# Antibody variants against a YlbF family regulator

The target is a YlbF family regulator from Tepidibacter.

Target sequence: MNNKTKELVEFICDTDEFMNLKNAKRNIDKNKNLKKQVDDFKKRQLKMQKSKLSKEQLNSEMMRLNNDFKALHEIPQVTEFFQSTKEFNNMMFNLFKEINILLDSKLNSKK

Starting antibody Fv, numbered sequentially along each chain: VH: QVQLKESGPGLVAPSQSLSITCTVSGFLLPFYDVHWVRQPPGKGLEWLGVIDSDGNTKYNSALMSRLSINRDNSKSQVFLKLNSLQTDDTAIYYCARGNSDYMQQLAYWGQGTLVTVSA VL: DIQMTQSPASLSASVGETVTITCRASENVVNFLAWYQHKQGKSPQLLVYNARNLAEGVPSRFSGSGSGTQFSLKINSLQPEDFGSYYCQHIMDLPLTFGGGTKLEIK

Modelled complex:
Amino acid sequence: MNNKTKELVEFICDTDEFMNLKNAKRNIDKNKNLKKQVDDFKKRQLKMQKSKLSKEQLNSEMMRLNNDFKALHEIPQVTEFFQSTKEFNNMMFNLFKEINILLDSKLNSKK
Amino acid sequence: QVQLKESGPGLVAPSQSLSITCTVSGFLLPFYDVHWVRQPPGKGLEWLGVIDSDGNTKYNSALMSRLSINRDNSKSQVFLKLNSLQTDDTAIYYCARGNSDYMQQLAYWGQGTLVTVSA
Amino acid sequence: DIQMTQSPASLSASVGETVTITCRASENVVNFLAWYQHKQGKSPQLLVYNARNLAEGVPSRFSGSGSGTQFSLKINSLQPEDFGSYYCQHIMDLPLTFGGGTKLEIK
């Protein structure tokens, strides 16, 4: 990894959004039961998206996942983890958007 | 396997309200944005609005006084309501999913439902 | 609101020809632009996102280009299944406005 890429990663790691996500993830990971529940929920979401389920099986899994999400989202550590993840992803999107704006400016400048 | 399906009234009289339900499968509403788009006969696509993963909404400026979008996460349903209908609200109405909560290209579309506004 | 101006409004071409459809944004949208194909009786289908990235399953004869306010969709070696309408849409900021569309007809 070249030095400029490393510097960019260090910048990202110094943001409030990254630090908040890191702290929220740590708070989840402290509790092994909670970590398992969050990890299992995420795996089931992915499996539902990729699997070819019957209409009946899909509807049943959707209802179960909706109920599990509602229960998980009531736990403050999980709420903070989901919110911190969203905020970090938004920050990363805005960073890439700004990079593209700056590159576009360079491509369209006289030099 | 991501799917969206619209269900609407078909025929509605002017001045009444339109209600369309989008039922989704293969994803959970708290994790994705859902958009509404319509196409009047012989015309182009018109973006109507969005309900985001948190449940916040944004609307087409020309329609925002008449338009509302709501959802029921436990039923995996998104609702479009358009009040004070006029004949030029006749269109095929689509719901569509963004690619993620921050990338909004519409990769998944419902089949569409035709709504005709006529006396 | 960002307005999208698409041209031409209609286009006739033969199978095997190469066509180009253009889209202009009223403000800089960088590369945040999508292209859709819409055939009568079907749902719209995403072709291109972020100006030039092909969506999954889209044939390589389609290509997107441009940045800022000027964008193009190019279809090399037209096939019979390519006839229909094409729309650009910016994905920069809400509202996500569409261009007026281009109807591509077989000659």
């Amino acid at each position: 990894m070249n030095n400029k890429t490393k510097e960019l990663v260090e910048f990202i790691c110094d943001t409030d959004e990254f630090m908040n996500l890191k702290n929220a993830k740590r708070n989840i990971d402290k509790n092994k039961n909670l970590k398992k529940q969050v990890d299992d929920f995420k795996k089931r979401q992915l499996k539902m998206q990729k699997s070819k389920l019957s209409k009946e099986q899909l509807n049943s899994e959707m209802m179960r996942l909706n109920n599990d999400f509602k229960a998980l989202h009531e736990i403050p550590q999980v709420t903070e983890f989901f919110q911190s993840t969203k905020e970090f992803n938004n920050m990363m999107f805005n960073l890439f958007k700004e990079i593209n704006i700056l590159l576009d400016s360079k491509l369209n400048s006289k030099k | 396997q991501v799917q969206l399906k619209e269900s609407g009234p078909g025929l509605v009289a002017p001045s009444q309200s339109l209600s369309i339900t989008c039922t989704v499968s293969g994803f959970l509403l708290p994790f994705y944005d859902v958009h509404w788009v319509r196409q009047p006969p012989g015309k182009g696509l018109e973006w109507l609005g969005v309900i985001d993963s948190d449940g916040n909404t944004k609307y087409n400026s020309a329609l925002m006084s008449r338009l509302s979008i709501n959802r029921d996460n436990s039923k995996s349903q998104v609702f479009l309501k358009l009040n004070s209908l006029q004949t030029d609200d006749t269109a095929i109405y689509y719901c569509a999913r963004g690619n993620s909560d921050y990338m909004q290209q519409l990769a998944y579309w419902g089949q569409g439902t035709l709504v005709t506004v006529s006396a | 609101d960002i307005q999208m101006t698409q041209s031409p409004a209609s286009l006739s071409a033969s199978v095997g020809e190469t066509v180009t459809i253009t889209c202009r944004a009223s403000e800089n949208v960088v590369n945040f632009l999508a292209w859709y194909q819409h055939k009568q009786g079907k749902s719209p289908q995403l072709l291109v996102y972020n100006a030039r990235n092909l969506a999954e399953g889209v044939p390589s004869r389609f290509s997107g280009s441009g940045s800022g306010t000027q964008f193009s969709l190019k279809i090399n070696s037209l096939q019979p299944e390519d006839f229909g309408s094409y729309y650009c849409q910016h994905i920069m900021d809400l509202p996500l406005t569409f261009g007026g569309g281009t109807k591509l007809e077989i000659k």

All structures and outcomes here come from computed models of the complex, not from measurements.

## 1. Heavy Gly26 and Phe27

The first variant puts tryptophan in place of heavy Gly26 and leucine in place of heavy Phe27. Both CDR-H1 residues graze target Met48 and Met62, and the glycine also brushes Gln49 and Leu58.

The pair is predicted to impair binding severely, and no reliable pose emerges. The bulky indole may fit poorly, or the loop may need its phenylalanine for support.

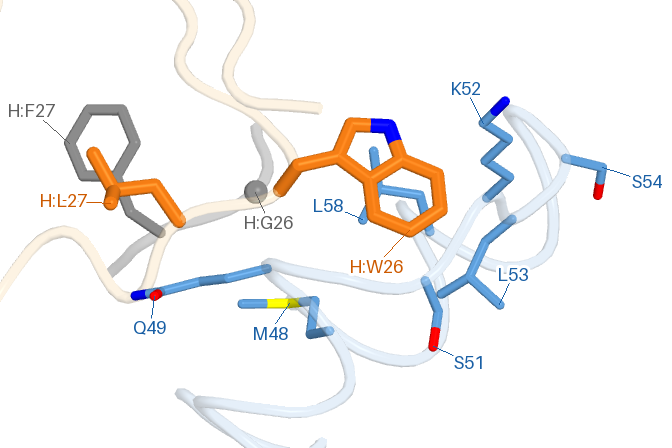
Heavy Trp26 and Leu27 on the reference pose near target Met48, Gln49 and Leu58, with old side chains gray, new ones orange and target residues blue. Each close-up shows one of several predicted models, with close polar atoms joined by dashes; the text counts only contacts that most of the models share.

## 2. Heavy Asp54 and light Asn28

Threonine replaces heavy Asp54, which forms a salt bridge from CDR-H2 to target Lys86. Aspartate replaces light Asn28, in faint contact with target Asp104.

This is predicted to impair binding greatly, leaving the placement uncertain. One substitution removes a charge pair and the other brings two acids together, so either could be responsible.

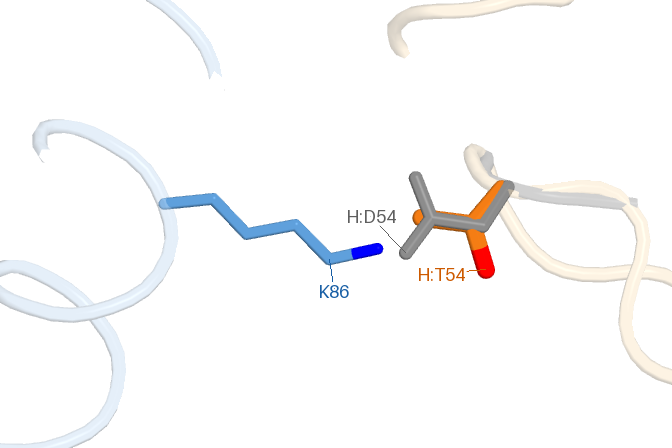
Heavy Thr54 on the reference pose beside target Lys86.

## 3. Heavy Phe27 and Leu28

Here glutamine takes the place of heavy Phe27 and tryptophan that of heavy Leu28. The leucine nestles among target Phe41, Gln45, Met62 and Leu65.

The variant is predicted to impair binding sharply and has no dependable pose. That largely hydrophobic patch may not accommodate an indole, though the lost phenylalanine could also matter.

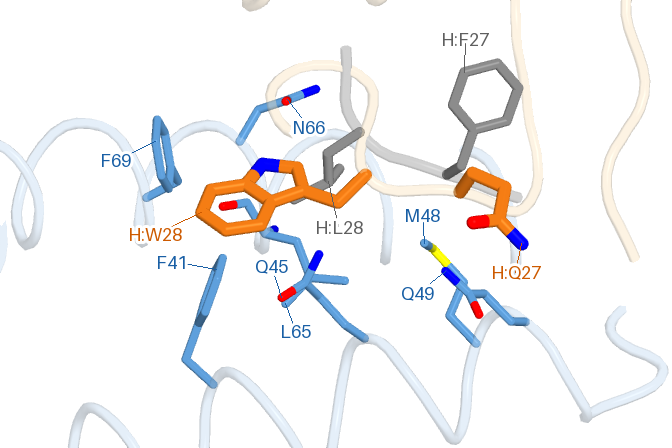
Heavy Trp28 and Gln27 on the reference pose near target Phe41, Gln45 and Leu65.

## 4. Asparagine at heavy 27 and 28

Asparagine replaces both heavy Phe27, at the edge of target Met48 and Met62, and heavy Leu28, against the Phe41 patch.

The double substitution is predicted to impair binding badly, with no convincing complex. Small amides are costly to strip of water and probably gain little from this greasy surface.

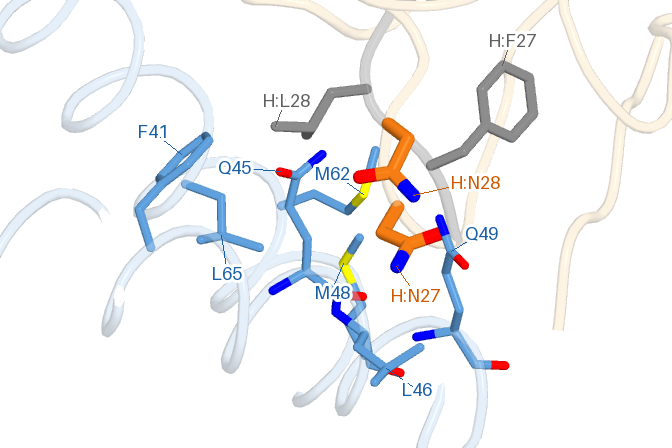
Heavy Asn28 and Asn27 on the reference pose near target Phe41, Met62 and Leu65.

## 5. Heavy Phe31 and Asp54

This variant has leucine in place of heavy Phe31, which lies against target Phe41, Gln45 and Phe69. Serine replaces heavy Asp54, the partner of target Lys86.

Together they are predicted to impair binding greatly, and the antibody finds no settled position. Giving up both aromatic packing and a salt bridge plausibly costs too much.

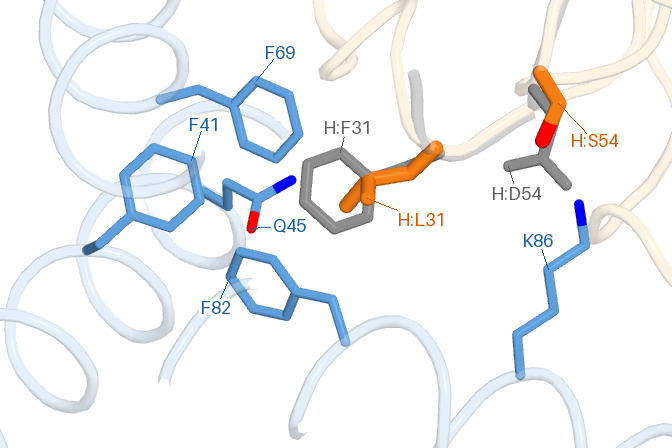
Heavy Leu31 and Ser54 on the reference pose near target Phe41, Phe69 and Lys86.

## 6. Heavy Pro30 and Phe31

Leucine again replaces heavy Phe31, now with glutamine in place of heavy Pro30. Both original rings touch target Phe69.

The combination is predicted to impair binding, less drastically than the previous one, though the pose remains unreliable. With heavy Asp54 intact, the loss points to this stretch of CDR-H1, where proline may stiffen the loop and phenylalanine offers a broad, flat face.

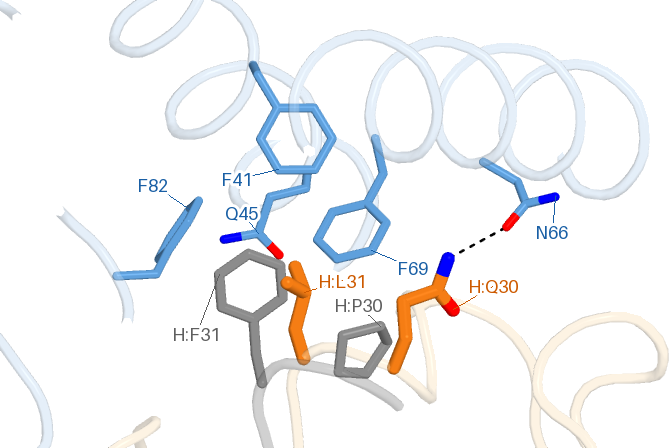
Heavy Leu31 and Gln30 near target Phe41, Gln45 and Phe69.

## 7. Heavy Phe27 and Asp54

Isoleucine stands in for heavy Phe27, which skims target Met48 and Met62, and serine for heavy Asp54, opposite target Lys86.

These substitutions are predicted to impair binding severely, without a trustworthy pose. Serine may be too short to hold the lysine, and the phenylalanine may shape its loop more than its sparse contacts suggest.

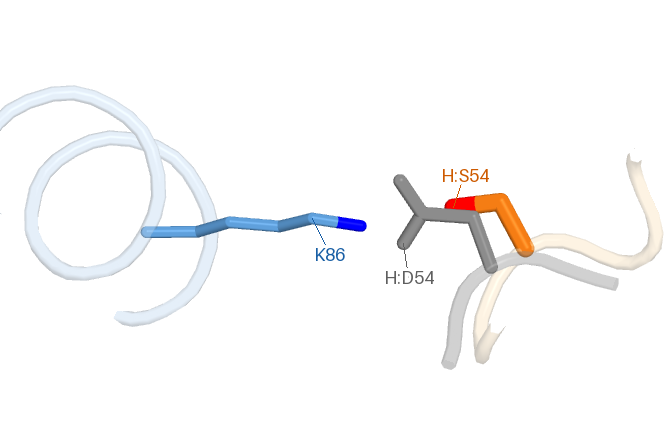
Heavy Ser54 on the reference pose beside target Lys86.

## 8. Light Val30 and Asn31

In CDR-L1, leucine replaces light Val30, which rests on target Asn100 and Ile101. Lysine replaces light Asn31, which only brushes target Asn100.

Even this modest change is predicted to impair binding greatly, and no firm pose results. A snug fit around the valine is one possibility, but the contacts do not settle the cause.

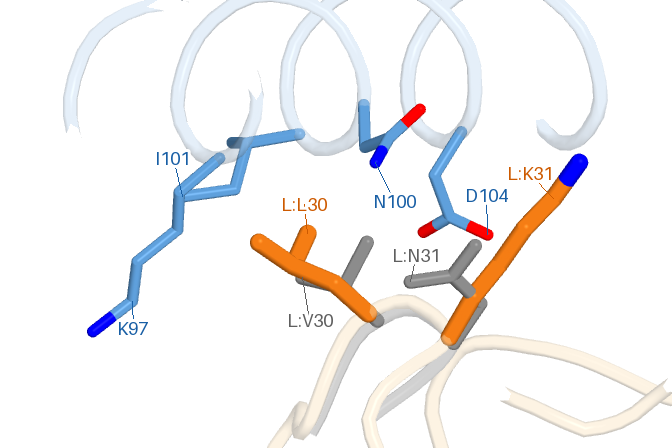
Light Leu30 and Lys31 on the reference pose near target Asn100, Ile101 and Asp104.

## 9. Heavy Leu28 and light Asn31

Tyrosine goes in place of heavy Leu28, among target Phe41, Met62 and Leu65, and leucine in place of light Asn31, near target Asn100.

The result is predicted to impair binding sharply, with the docking unresolved. As with tryptophan, a large ring at heavy 28 may crowd the patch, although neither is tested alone.

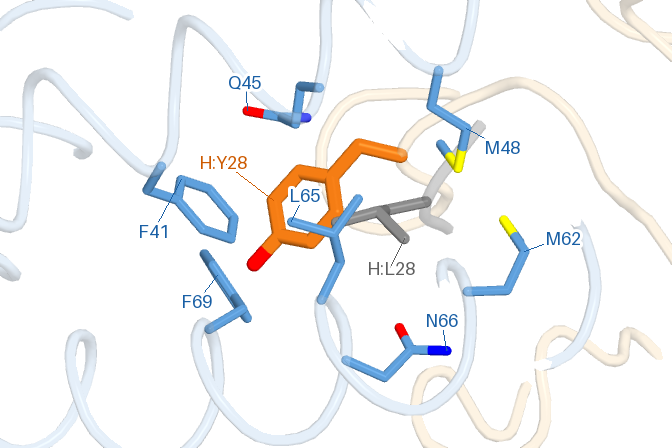
Heavy Tyr28 on the reference pose near target Phe41, Met62 and Leu65.

## 10. Heavy Gly26 and Ser100

Arginine replaces heavy Gly26, which only grazes the surface around target Met48 and Leu58. Asparagine replaces heavy Ser100, a CDR-H3 residue with no persistent target contact.

This variant is predicted to improve binding and becomes the reference. The arginine lies along target Met48 and Leu58 and hydrogen bonds to the backbone of Met48 and Ser51. That probably outweighs two lost hydrogen bonds, from heavy Gln1 to the target Leu53 backbone and from heavy Tyr32 to target Gln49. Heavy Asn100 makes no steady contact, though an indirect contribution is possible.

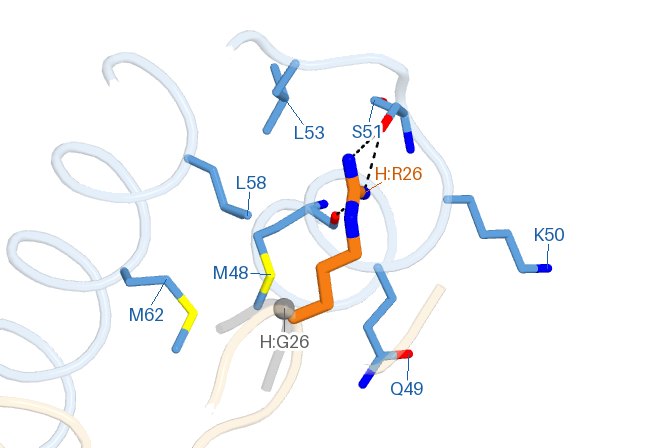
Heavy Arg26 beside target Met48, Ser51 and Leu58.

## 11. Heavy Leu28 and Tyr102

Lysine replaces heavy Leu28 at the target's Phe41 patch, and arginine replaces heavy Tyr102, which leans from CDR-H3 onto target Asn89 and Phe93.

The two are predicted to impair binding severely, yielding no credible pose. Each brings a charge to a largely nonpolar contact, where shedding water is likely to be expensive.

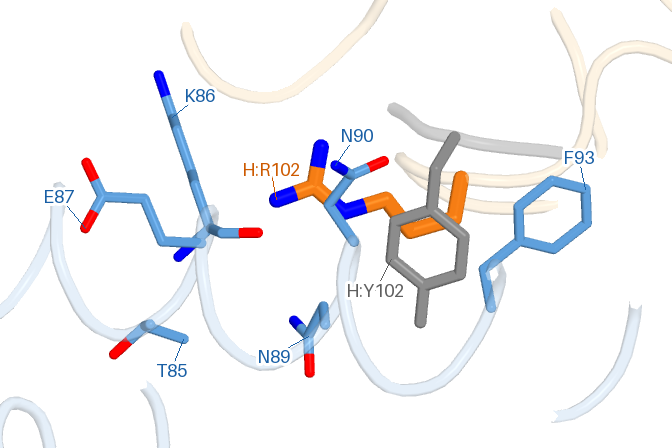
Heavy Arg102 on the reference pose near target Asn89 and Phe93.

## 12. Heavy Arg26 and Gln105

Next comes tyrosine in place of heavy Arg26, which touches target Met48, Ser51 and Leu58. Arginine replaces heavy Gln105, which has no steady target contact.

The pair is predicted to improve binding, and both carry into the new reference. Tyrosine keeps the packing on target Met48 and Leu58, adds Leu53, and hydrogen bonds to that leucine's backbone. A ring with a polar tip seems well suited to this corner, though heavy Arg105, still without steady contact, may help indirectly. Light Ser67 loses its hydrogen bond to target Asp104.

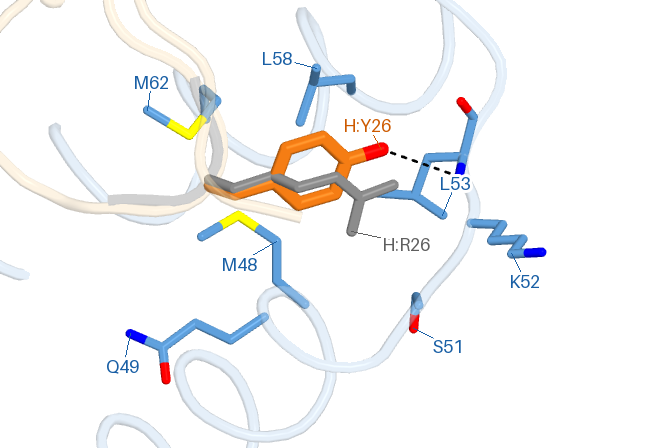
Heavy Tyr26 among target Met48, Leu53 and Leu58.

## 13. Heavy Tyr26 and Phe31

Isoleucine replaces heavy Tyr26, set against target Met48, Leu53 and Leu58. Methionine replaces heavy Phe31, against target Phe41 and Phe69.

This is predicted to impair binding greatly, and the antibody shifts. Heavy Ile26 now meets target Phe41, Asn66, Phe69, Lys70 and His73, while heavy Met31 moves to target Phe82 and Thr85. Heavy Leu28 loses target Phe41 and Met62. The two rings apparently help hold the loop in register, and the new contacts do not compensate.

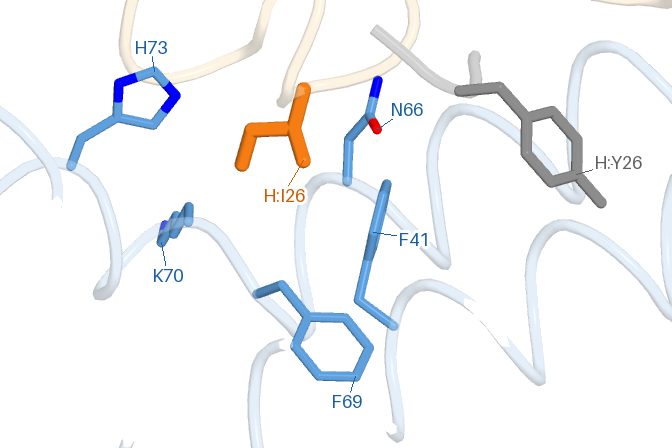
Heavy Ile26 near target Phe41, Asn66 and Phe69, with the previous binder laid onto the new pose.

## 14. Heavy Leu28 and light Phe32

Threonine takes over from heavy Leu28, which contacts target Phe41, Met62 and Leu65, and asparagine from light Phe32, which lies along target Lys97.

These are predicted to impair binding badly, and the pose becomes indeterminate. Smaller polar side chains probably leave nonpolar surface uncovered under both chains.

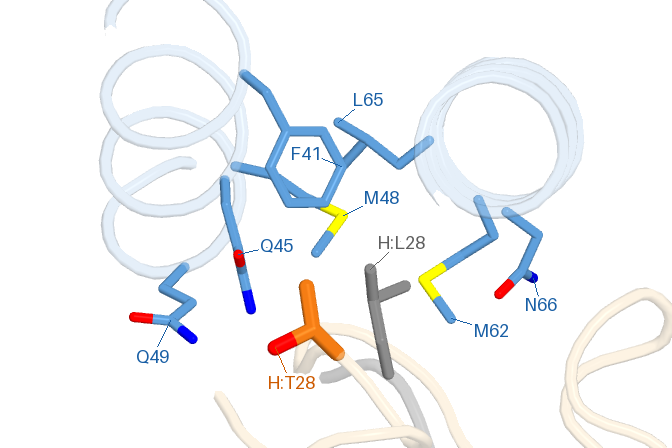
Heavy Thr28 on the reference pose near target Phe41, Met62 and Leu65.

## 15. Heavy Phe31 and Tyr32

The variant carries arginine in place of heavy Phe31, beside target Phe41 and Phe69, and phenylalanine in place of heavy Tyr32, now only glancing target Gln49.

It is predicted to impair binding severely, with no clear docking. Arginine is the likelier cause, since it trades a ring for a charge at an aromatic site, whereas heavy 32 loses only a hydroxyl.

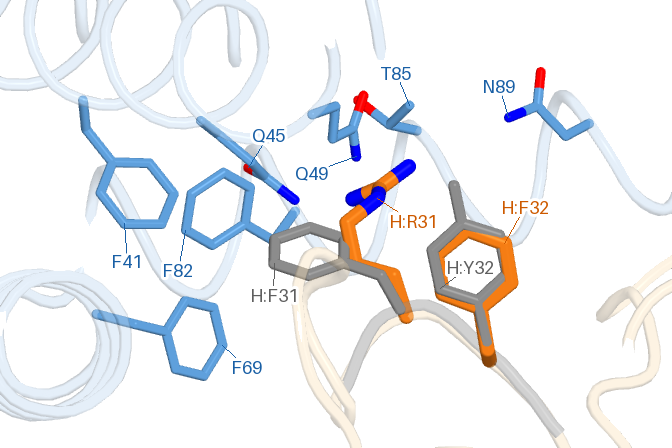
Heavy Arg31 and Phe32 on the reference pose near target Phe41, Gln49 and Phe69.

## 16. Heavy Leu28 and Tyr32

Aspartate replaces heavy Leu28, against target Phe41, Met62 and Leu65, and serine replaces heavy Tyr32, close to target Gln49.

The substitutions are predicted to impair binding sharply, and no pose can be trusted. A carboxylate probably suits this hydrophobic patch poorly, and removing the tyrosine ring may also loosen the loop.

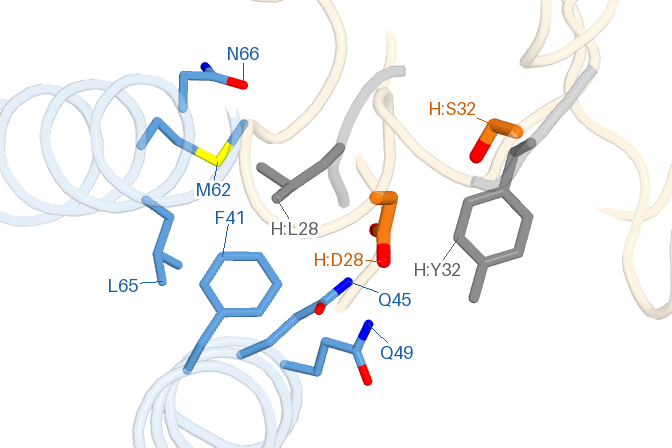
Heavy Asp28 and Ser32 on the reference pose near target Phe41, Gln49 and Leu65.

## 17. Heavy Asp54 and light Asn31

Asparagine replaces heavy Asp54, salt-bridged to target Lys86, and arginine replaces light Asn31, at the fringe of target Asn100.

The combination is predicted to improve binding and is kept as the reference. Heavy Asn54 hydrogen bonds to target Lys86, so the charge appears dispensable; unlike serine or threonine, asparagine preserves aspartate's shape and reach. Light Arg31 makes no lasting contact. Heavy Gln1 gains packing on target Lys52, while heavy Ser53 loses its hydrogen bond to target Lys86. These contacts do not clearly explain the gain.

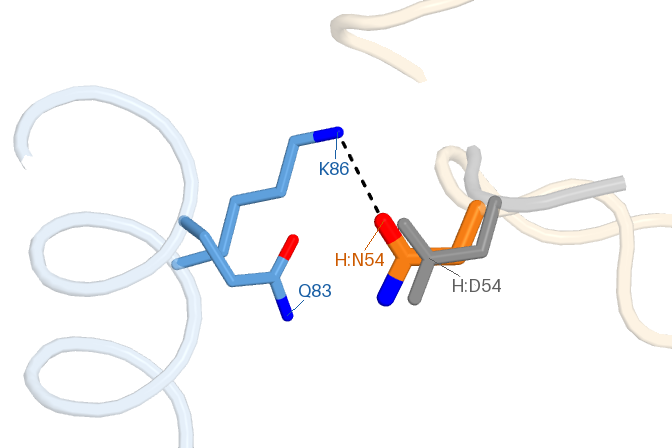
Heavy Asn54 near target Gln83 and Lys86.

## 18. Heavy Tyr26 and light Phe32

Arginine returns in place of heavy Tyr26, which sits among target Met48, Leu53 and Leu58. Threonine replaces light Phe32, now spanning target Phe96, Lys97 and Asn100.

This variant is predicted to impair binding greatly. The arginine recovers its earlier contacts but misses target Leu53, and the threonine reaches only target Lys97. Contacts to target Lys52, Leu58 and Asp104 are lost elsewhere, while heavy Gln104 gains target Phe93 and light Ser67 regains its bond to target Asp104. Since arginine was tolerated before, the lost light-chain ring is the stronger suspect, though both changes may contribute.

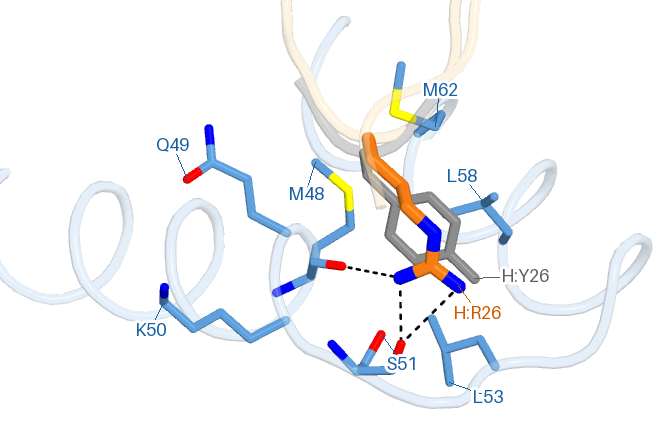
Heavy Arg26 beside target Met48, Ser51 and Leu58.

## What the target asks of a binder

The best design is variant 17, carrying heavy Tyr26, Asn54, Asn100 and Arg105 and light Arg31. It is predicted to improve binding greatly over the start, with moderate confidence in the modelled interface.

Its sequence: VH: QVQLKESGPGLVAPSQSLSITCTVSYFLLPFYDVHWVRQPPGKGLEWLGVIDSNGNTKYNSALMSRLSINRDNSKSQVFLKLNSLQTDDTAIYYCARGNNDYMQRLAYWGQGTLVTVSA VL: DIQMTQSPASLSASVGETVTITCRASENVVRFLAWYQHKQGKSPQLLVYNARNLAEGVPSRFSGSGSGTQFSLKINSLQPEDFGSYYCQHIMDLPLTFGGGTKLEIK

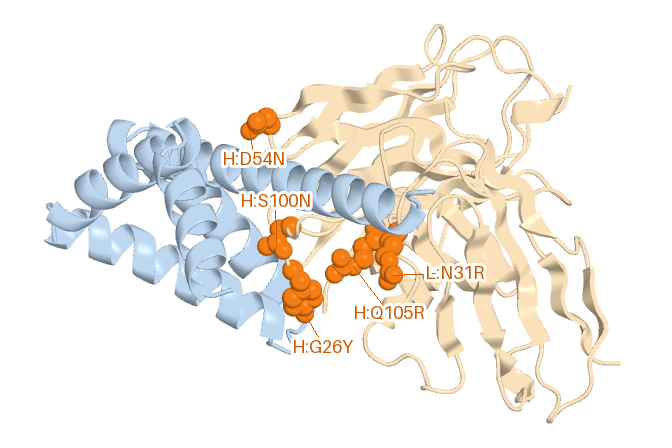
The final complex, with the target pale blue, the binder pale orange and side chains that differ from the start as orange spheres.

The predictions favor a CDR-H1 that fits the target's hydrophobic surface closely. Heavy 26 does best as tyrosine, covering target Met48, Leu53 and Leu58 while bonding to the backbone. Heavy 28 prefers leucine against target Phe41, Met62 and Leu65, and heavy Pro30 and Phe31 cover target Phe69. Heavy Phe27 is worth keeping, perhaps for the loop's shape.

Elsewhere, the models favor asparagine or aspartate at heavy 54 facing target Lys86, and heavy Tyr102 and Met103 on target Phe93. On the light chain they retain compact Val30 at target Ile101, aromatic Phe32 across target Phe96 and Lys97, and acidic Asp93 paired with that lysine.

They disfavor bulky, polar or charged residues at heavy 28, serine or threonine at heavy 54, and loss of the rings at heavy 31, heavy 102 or light 32. Because every substitution comes paired with another, these single-position preferences remain inferences.